Antibody variants against an Actinomycetota phosphoglycerate mutase

The target was phosphoglycerate mutase/fructose-2,6-bisphosphatase from Actinomycetota: MNHNDGLIECDFGDWTGAALAELAVLPQWQEVQHSPSTFRFPNGESFMQMQARMVGALEVLRAAHPGAVVVCFSHADPIKAAMAHAMGTHLDLFQRIMISPGSVSAIGYVQGWPPAVLMVNSTSEPLSGLRAP

The starting antibody Fv, numbered sequentially along each chain, was: VH: QVQLVQSGAEVKKPGASVKVSCKGSGYNFTYFFIHWVRQAPGQRLEWIGEILPDVGYAKYNQKFKGRVTLTVDISASTAYMELSSLRSEDTAVYYCAREEGLYPELIWGQGTLVTVSS VL: DVVMTQSPLSLPVTPGEPASISCRSSQSLLSANGRLYLNWYLQKPGQSPQLLIYGASNRASGVPDRFSGSGSGTDFTLKISRVEAEDVGVYYCMQALQYPLTFGQGTKVEIK

Co-folded model of the target and the binder:
Amino acid sequence: MNHNDGLIECDFGDWTGAALAELAVLPQWQEVQHSPSTFRFPNGESFMQMQARMVGALEVLRAAHPGAVVVCFSHADPIKAAMAHAMGTHLDLFQRIMISPGSVSAIGYVQGWPPAVLMVNSTSEPLSGLRAP
Amino acid sequence: QVQLVQSGAEVKKPGASVKVSCKGSGYNFTYFFIHWVRQAPGQRLEWIGEILPDVGYAKYNQKFKGRVTLTVDISASTAYMELSSLRSEDTAVYYCAREEGLYPELIWGQGTLVTVSS
Amino acid sequence: DVVMTQSPLSLPVTPGEPASISCRSSQSLLSANGRLYLNWYLQKPGQSPQLLIYGASNRASGVPDRFSGSGSGTDFTLKISRVEAEDVGVYYCMQALQYPLTFGQGTKVEIK
Repeated sequence: MNHNDGLIECDFGDWTGAALAELAVLPQWQEVQHSPSTFRFPNGESFMQMQARMVGALEVLRAAHPGAVVVCFSHADPIKAAMAHAMGTHLDLFQRIMISPGSVSAIGYVQGWPPAVLMVNSTSEPLSGLRAP
Repeated sequence: QVQLVQSGAEVKKPGASVKVSCKGSGYNFTYFFIHWVRQAPGQRLEWIGEILPDVGYAKYNQKFKGRVTLTVDISASTAYMELSSLRSEDTAVYYCAREEGLYPELIWGQGTLVTVSS
Repeated sequence: DVVMTQSPLSLPVTPGEPASISCRSSQSLLSANGRLYLNWYLQKPGQSPQLLIYGASNRASGVPDRFSGSGSGTDFTLKISRVEAEDVGVYYCMQALQYPLTFGQGTKVEIK
């Protein structure tokens, strides 16, 4: 298994491990909720930096392995950012995409065609498991 | 092979503007930040700013705010840095660099000498 | 702005001998997640800077193993175990934790 720095979790900086209630009272919380594309974690990354490195890493892998299936392991936020980019969804809306632990998401690349989102958040859970409480 | 090829040397008078180009090849130009850095003679490297071609989002060193504009032409895979109201202390080699990775790492162009003299 | 301070600024060496360059930042470059936002570049005579070390201690692709980086927090070191003639040039540390990105003054390594 090769390590790829472009695929690793966002650096949440000073907010790492903070409780949600602590974050929700911060002045920057509105920016995180409504315009993540302009937000940078103090002493960490911005969401835009995280998306750019994730998308860039996938592009390098795509170019290095034509015609192949490449399996990547990553975290919810980078995966959401990659899916948003592939779908043309603005980064400010990326949290609308659900990525569950252990789920599979897939992007297809065919020369001369736009990227195709083949699968988002696939799990072995049956559809009955998606019930409202 | 990632390459960044910059426009040629420029000689300008004080008060003029200069626009340096940086053409990227060997990669998908839209997905990677382009940084601009300069080096005046005998001085340290100085970061000017960055731009992400995909969305045109630019961030600037406050030292240059109001004098520098970063733009891209995606169809030409080319980034531009325009510096206005030139002074003699703006004489420097201007580099573009493509960001990659986590820290982020920079891959540099060959540099463009801009000379400002009366 | 984060101030980066290198020492020495000039480092004459004899080929085959070790060299060591210090870089100190005015504030910590270590994130709470353990990432170090410190990179080293070499600018050989007449060339643009080239990446040597990223994340304080990781060698870039194609960089010989005689180069090593270490340190944390505010104090970082680049070592060359045995200097070769092609190692001459100016070595820069760069921090990428805070905007603006900032560089050290440079350390000129030359053969004496």

All structures and binding effects described here were computed rather than measured.

The first candidate carried heavy-chain Y31H, in CDR-H1, where the tyrosine lay against target Val55, Glu59 and His85. This variant was predicted to bind far worse than its parent, the starting design. It could not be placed reliably on the target, so its contacts were unknown. The smaller, more polar histidine probably covered that patch poorly.

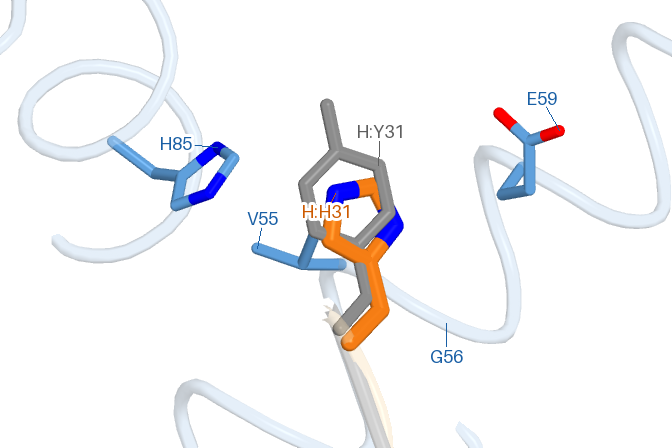
Heavy-chain Y31H, with the old side chain in gray, the new one in orange, and target Val55, Gly56, Glu59 and His85 in blue. Dashes in these pictures mark polar contacts in a single prediction; some don't hold up in repeat predictions, and the text doesn't count them.

Light-chain A32S added a hydroxyl to a CDR-L1 alanine that only grazed target Gly13 and Thr16. Here the mutation sharply lowered predicted binding. No dependable complex emerged, and the alanine's faint contacts did not explain so large a loss.

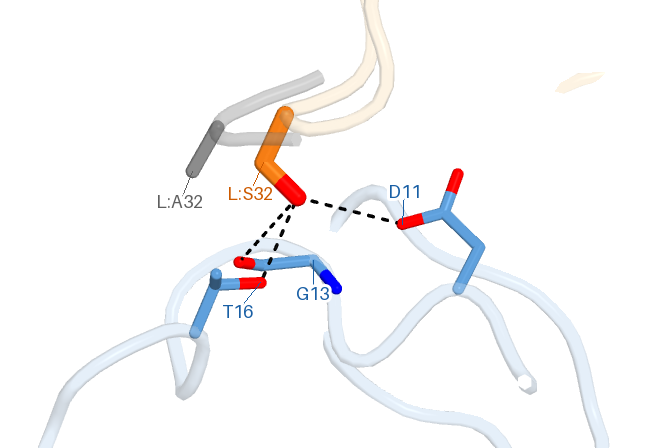
Light-chain A32S beside target Asp11, Gly13 and Thr16.

Heavy-chain F32Y altered a CDR-H1 ring that rested on target Gly56. For predicted binding, it was highly detrimental. The variant's position on the target was uncertain. Because glycine lets a ring approach a helix closely, there may have been no room for the added hydroxyl.

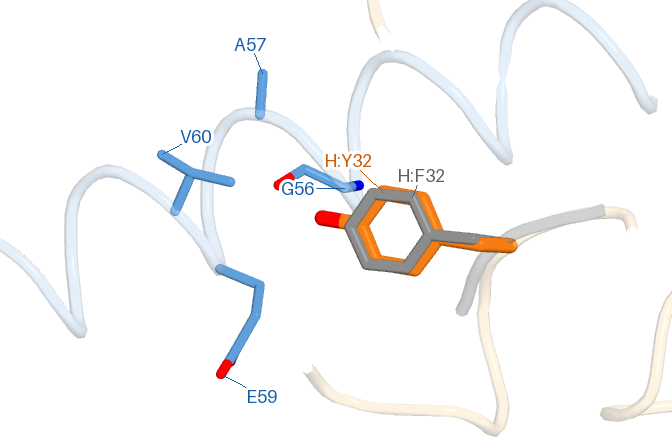
Heavy-chain F32Y, overlaid on the parent's pose, with target Gly56, Ala57, Glu59 and Val60.

Light-chain S31T replaced a CDR-L1 serine that hydrogen-bonded to target Asp11. Under this mutation, modelled affinity moved steeply upward, and the candidate became the parent. Threonine kept the hydrogen bond and also packed against Asp11. Its extra methyl group likely tightened the fit while holding the hydroxyl toward the carboxylate.

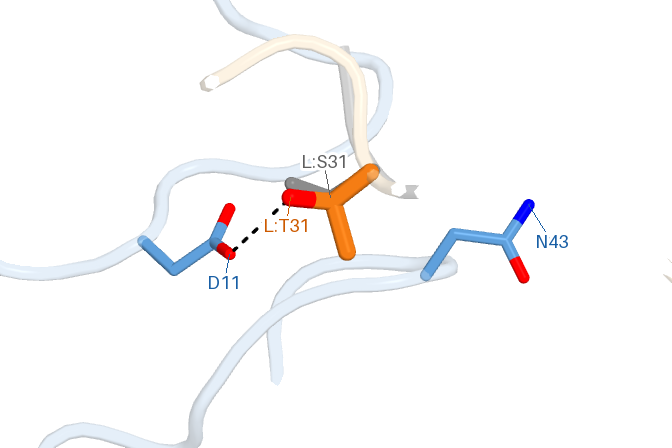
Light-chain S31T with target Asp11 and Asn43.

Heavy-chain E105R reversed the charge of a CDR-H3 glutamate that had no lasting contact with the target. Swapped into the parent, it boosted predicted binding and was carried forward alongside light-chain S31T. The arginine formed a salt bridge with target Asp5, and the backbone of heavy-chain Leu102 gained a hydrogen bond to the same residue. A long, positive side chain presumably suited this acidic spot better than a negative one.

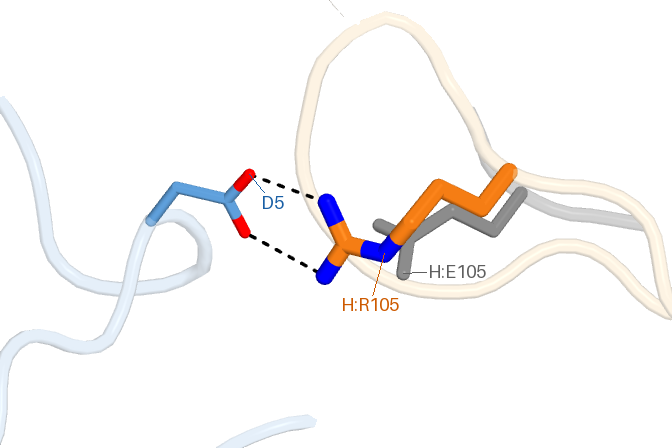
Heavy-chain E105R with target Asp5.

Heavy-chain L52I reshaped a CDR-H2 leucine that sat against target Met48 and Ala52. Per the model, binding moved downward relative to the parent. Isoleucine only brushed those residues, and light-chain Tyr37 lost its packing against target Asp11. The two side chains are similarly hydrophobic, so branching nearer the backbone probably spoiled the fit to the helix.

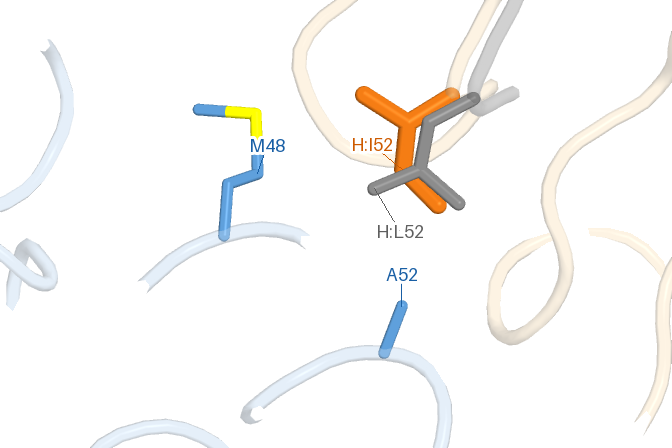
Heavy-chain L52I beside target Met48 and Ala52.

Light-chain N33G removed a CDR-L1 side chain that both hydrogen-bonded to and packed against target Asp11 and Thr16. The variant was predicted to bind about as well as the parent, which was retained. Glycine made only glancing contact with either residue. The asparagine's bonds may have been worth little more than the bonds to water that they replaced.

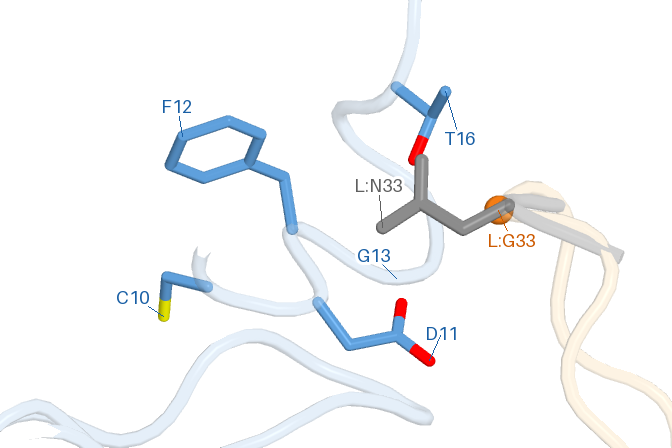
Light-chain N33G near the target loop containing Asp11, Gly13 and Thr16.

Heavy-chain D54I put a hydrophobic residue in place of a CDR-H2 aspartate that hydrogen-bonded to target His85. Here the mutation greatly lowered computed binding. Isoleucine scarcely reached His85, and heavy-chain Phe32 lost a contact with target Val60 that it had in the parent. The hydrogen bond may therefore have helped seat the neighboring loop as well.

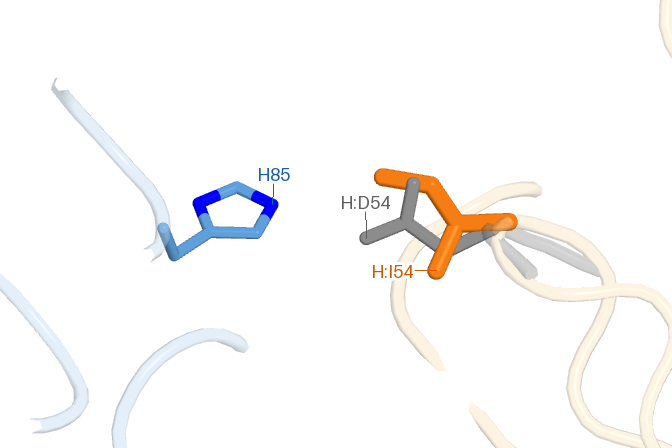
Heavy-chain D54I with target His85.

Heavy-chain Y31F took the hydroxyl off the tyrosine lying across target Val55, Glu59 and His85. As far as predicted binding went, it was neutral and was not kept. Phenylalanine preserved the same contacts. Taken with the histidine result, this suggested that the large, hydrophobic ring mattered and the hydroxyl was dispensable.

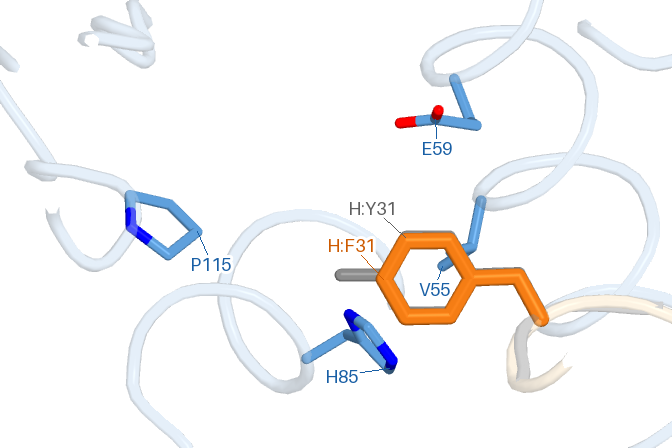
Heavy-chain Y31F among target Val55, Glu59, His85 and Pro115.

Heavy-chain N28H changed a CDR-H1 asparagine that leaned on target Glu59. Under this mutation, expected affinity hardly moved, and the parent stood. Histidine met Glu59 too, so either polar side chain seemed adequate for this contact.

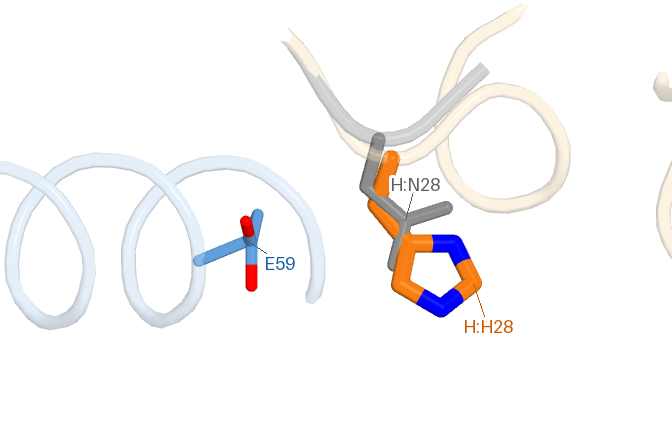
Heavy-chain N28H beside target Glu59.

Light-chain Y54R replaced a framework tyrosine that skimmed target Asp5. Introduced into the parent, it did not appreciably alter predicted binding and was set aside. The arginine nevertheless formed a salt bridge with Asp5, and light-chain Gln98 gained a hydrogen bond to target Arg40. With heavy-chain Arg105 already paired to that aspartate, another positive charge perhaps had little to add.

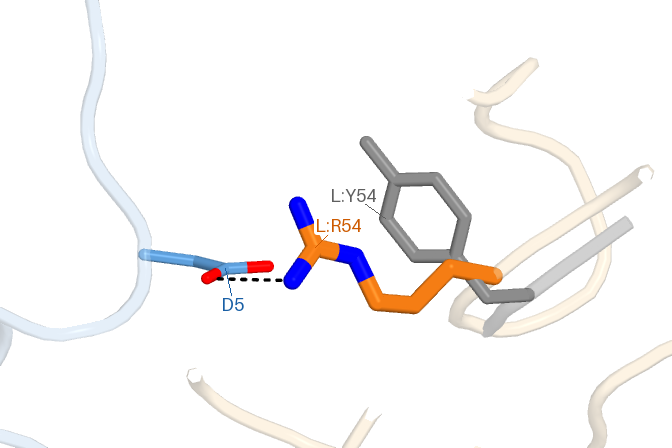
Light-chain Y54R with target Asp5.

Heavy-chain F32I removed the ring that, in the current parent, spanned target Gly56, Glu59 and Val60. Per the model, binding moved far downward. Isoleucine kept only a light touch on Gly56, and heavy-chain Asp54 lost its hydrogen bond to target His85. Since tyrosine had also fared badly, the site appeared to need a flat ring with no polar tip.

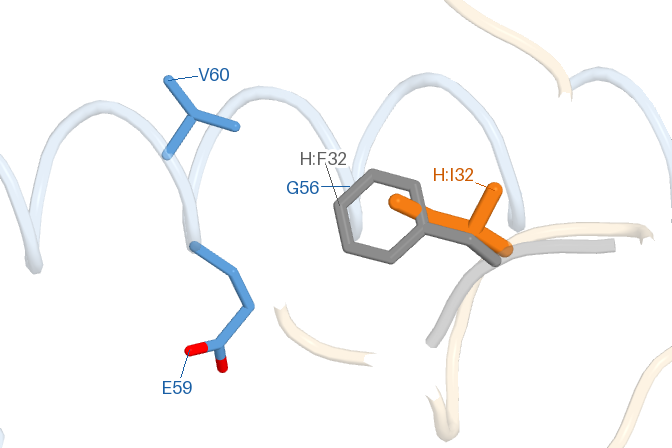
Heavy-chain F32I with target Gly56, Glu59 and Val60.

Heavy-chain Y57D exchanged a CDR-H2 tyrosine resting on target Met48 for a short, acidic residue. This variant was expected to bind about the same and was not adopted. Aspartate made little contact with Met48. Heavy-chain Phe33 and Leu52 also covered that methionine, which may have made the tyrosine redundant.

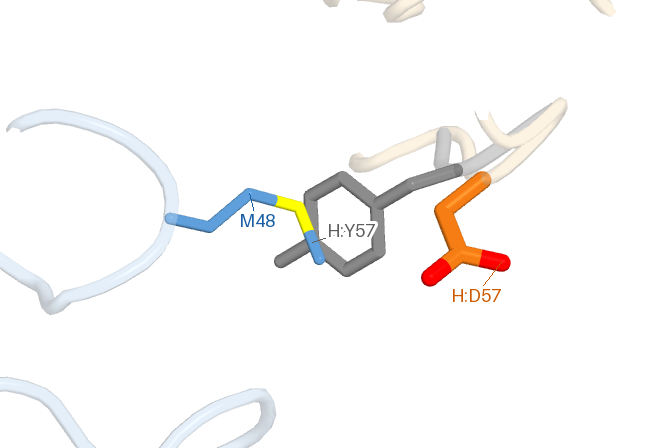
Heavy-chain Y57D beside target Met48.

Light-chain L97H changed a CDR-L3 leucine that packed against target Asn43 and hydrogen-bonded through its backbone to target Arg40. Here the mutation lowered predicted binding. Histidine still met Asn43, but the backbone bond disappeared, as did the packing of light-chain Tyr37 against target Asp11. New contacts from heavy-chain Leu102 and Tyr103 to target Glu45 and Asp5, respectively, evidently did not compensate. The new side chain may have shifted the loop enough to pull its backbone out of position.

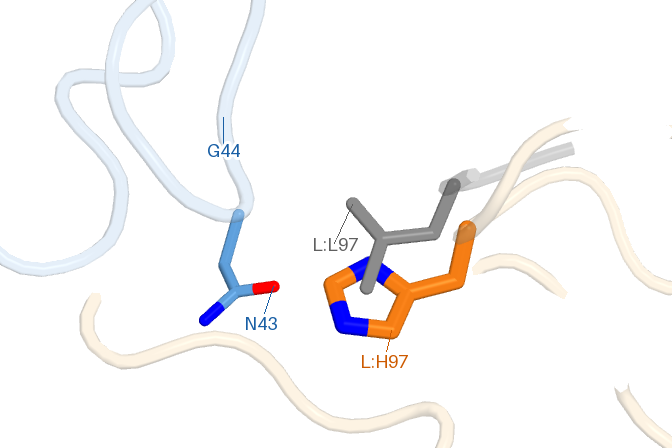
Light-chain L97H with target Asn43 and Gly44.

Light-chain Y99I replaced a CDR-L3 tyrosine that lay against target Arg40 and hydrogen-bonded to target Gln49. For modelled binding it was neutral, leaving the parent in place. Isoleucine lost the hydrogen bond and only grazed Arg40, suggesting that the tyrosine's contacts had brought little net benefit.

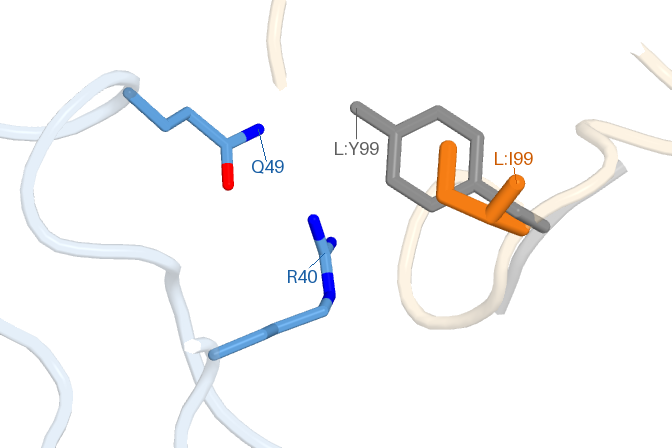
Light-chain Y99I near target Arg40 and Gln49.

Light-chain Y37H shortened a CDR-L1 tyrosine that pressed against target Asp11 and hydrogen-bonded to it. Under this mutation, predicted affinity moved downward. Histidine hardly reached Asp11, and light-chain Thr31 lost both its hydrogen bond and its packing there. Heavy-chain Leu102 gained contact with target Glu45 but lost its backbone bond to target Asp5. The tyrosine's reach probably helped organize the surrounding network.

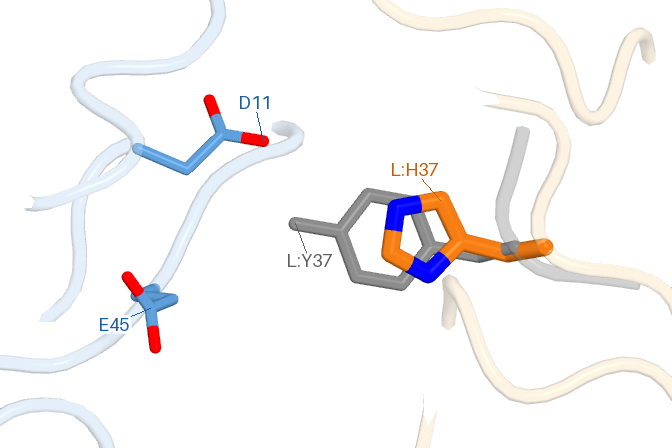
Light-chain Y37H with target Asp11 and Glu45.

The best design overall carried light-chain S31T + heavy-chain E105R. It was predicted to bind far better than the starting design, with a confidently modelled interface.

Its sequence was: VH: QVQLVQSGAEVKKPGASVKVSCKGSGYNFTYFFIHWVRQAPGQRLEWIGEILPDVGYAKYNQKFKGRVTLTVDISASTAYMELSSLRSEDTAVYYCAREEGLYPRLIWGQGTLVTVSS VL: DVVMTQSPLSLPVTPGEPASISCRSSQSLLTANGRLYLNWYLQKPGQSPQLLIYGASNRASGVPDRFSGSGSGTDFTLKISRVEAEDVGVYYCMQALQYPLTFGQGTKVEIK

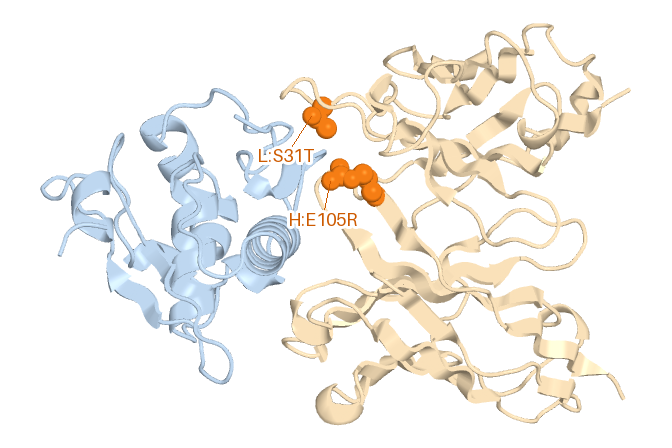
The final complex, with the target in pale blue, the antibody in pale orange and the side chains that differ from the start as orange spheres.

The predictions favored a binder that engaged two target aspartates closely. Target Asp11 was best served by threonine at light-chain position 31 and tyrosine at 37, each combining a hydrogen bond with packing. Target Asp5 favored arginine at heavy-chain position 105, while a further arginine nearby brought no gain. Against the target's helices, the preferred heavy-chain residues were tyrosine or phenylalanine at 31, phenylalanine at 32, leucine at 52, and aspartate at 54 as a partner for target His85. At light-chain position 97, leucine preserved the backbone bond to target Arg40.

The predictions argued against histidine at heavy-chain 31 or light-chain 37 and 97, isoleucine at heavy-chain 32, 52 or 54, and an added hydroxyl at position 32 of either chain. Heavy-chain 28 and 57 and light-chain 33 and 99 each tolerated the one substitution tried, so a visible contact alone did not show that a residue carried the interface.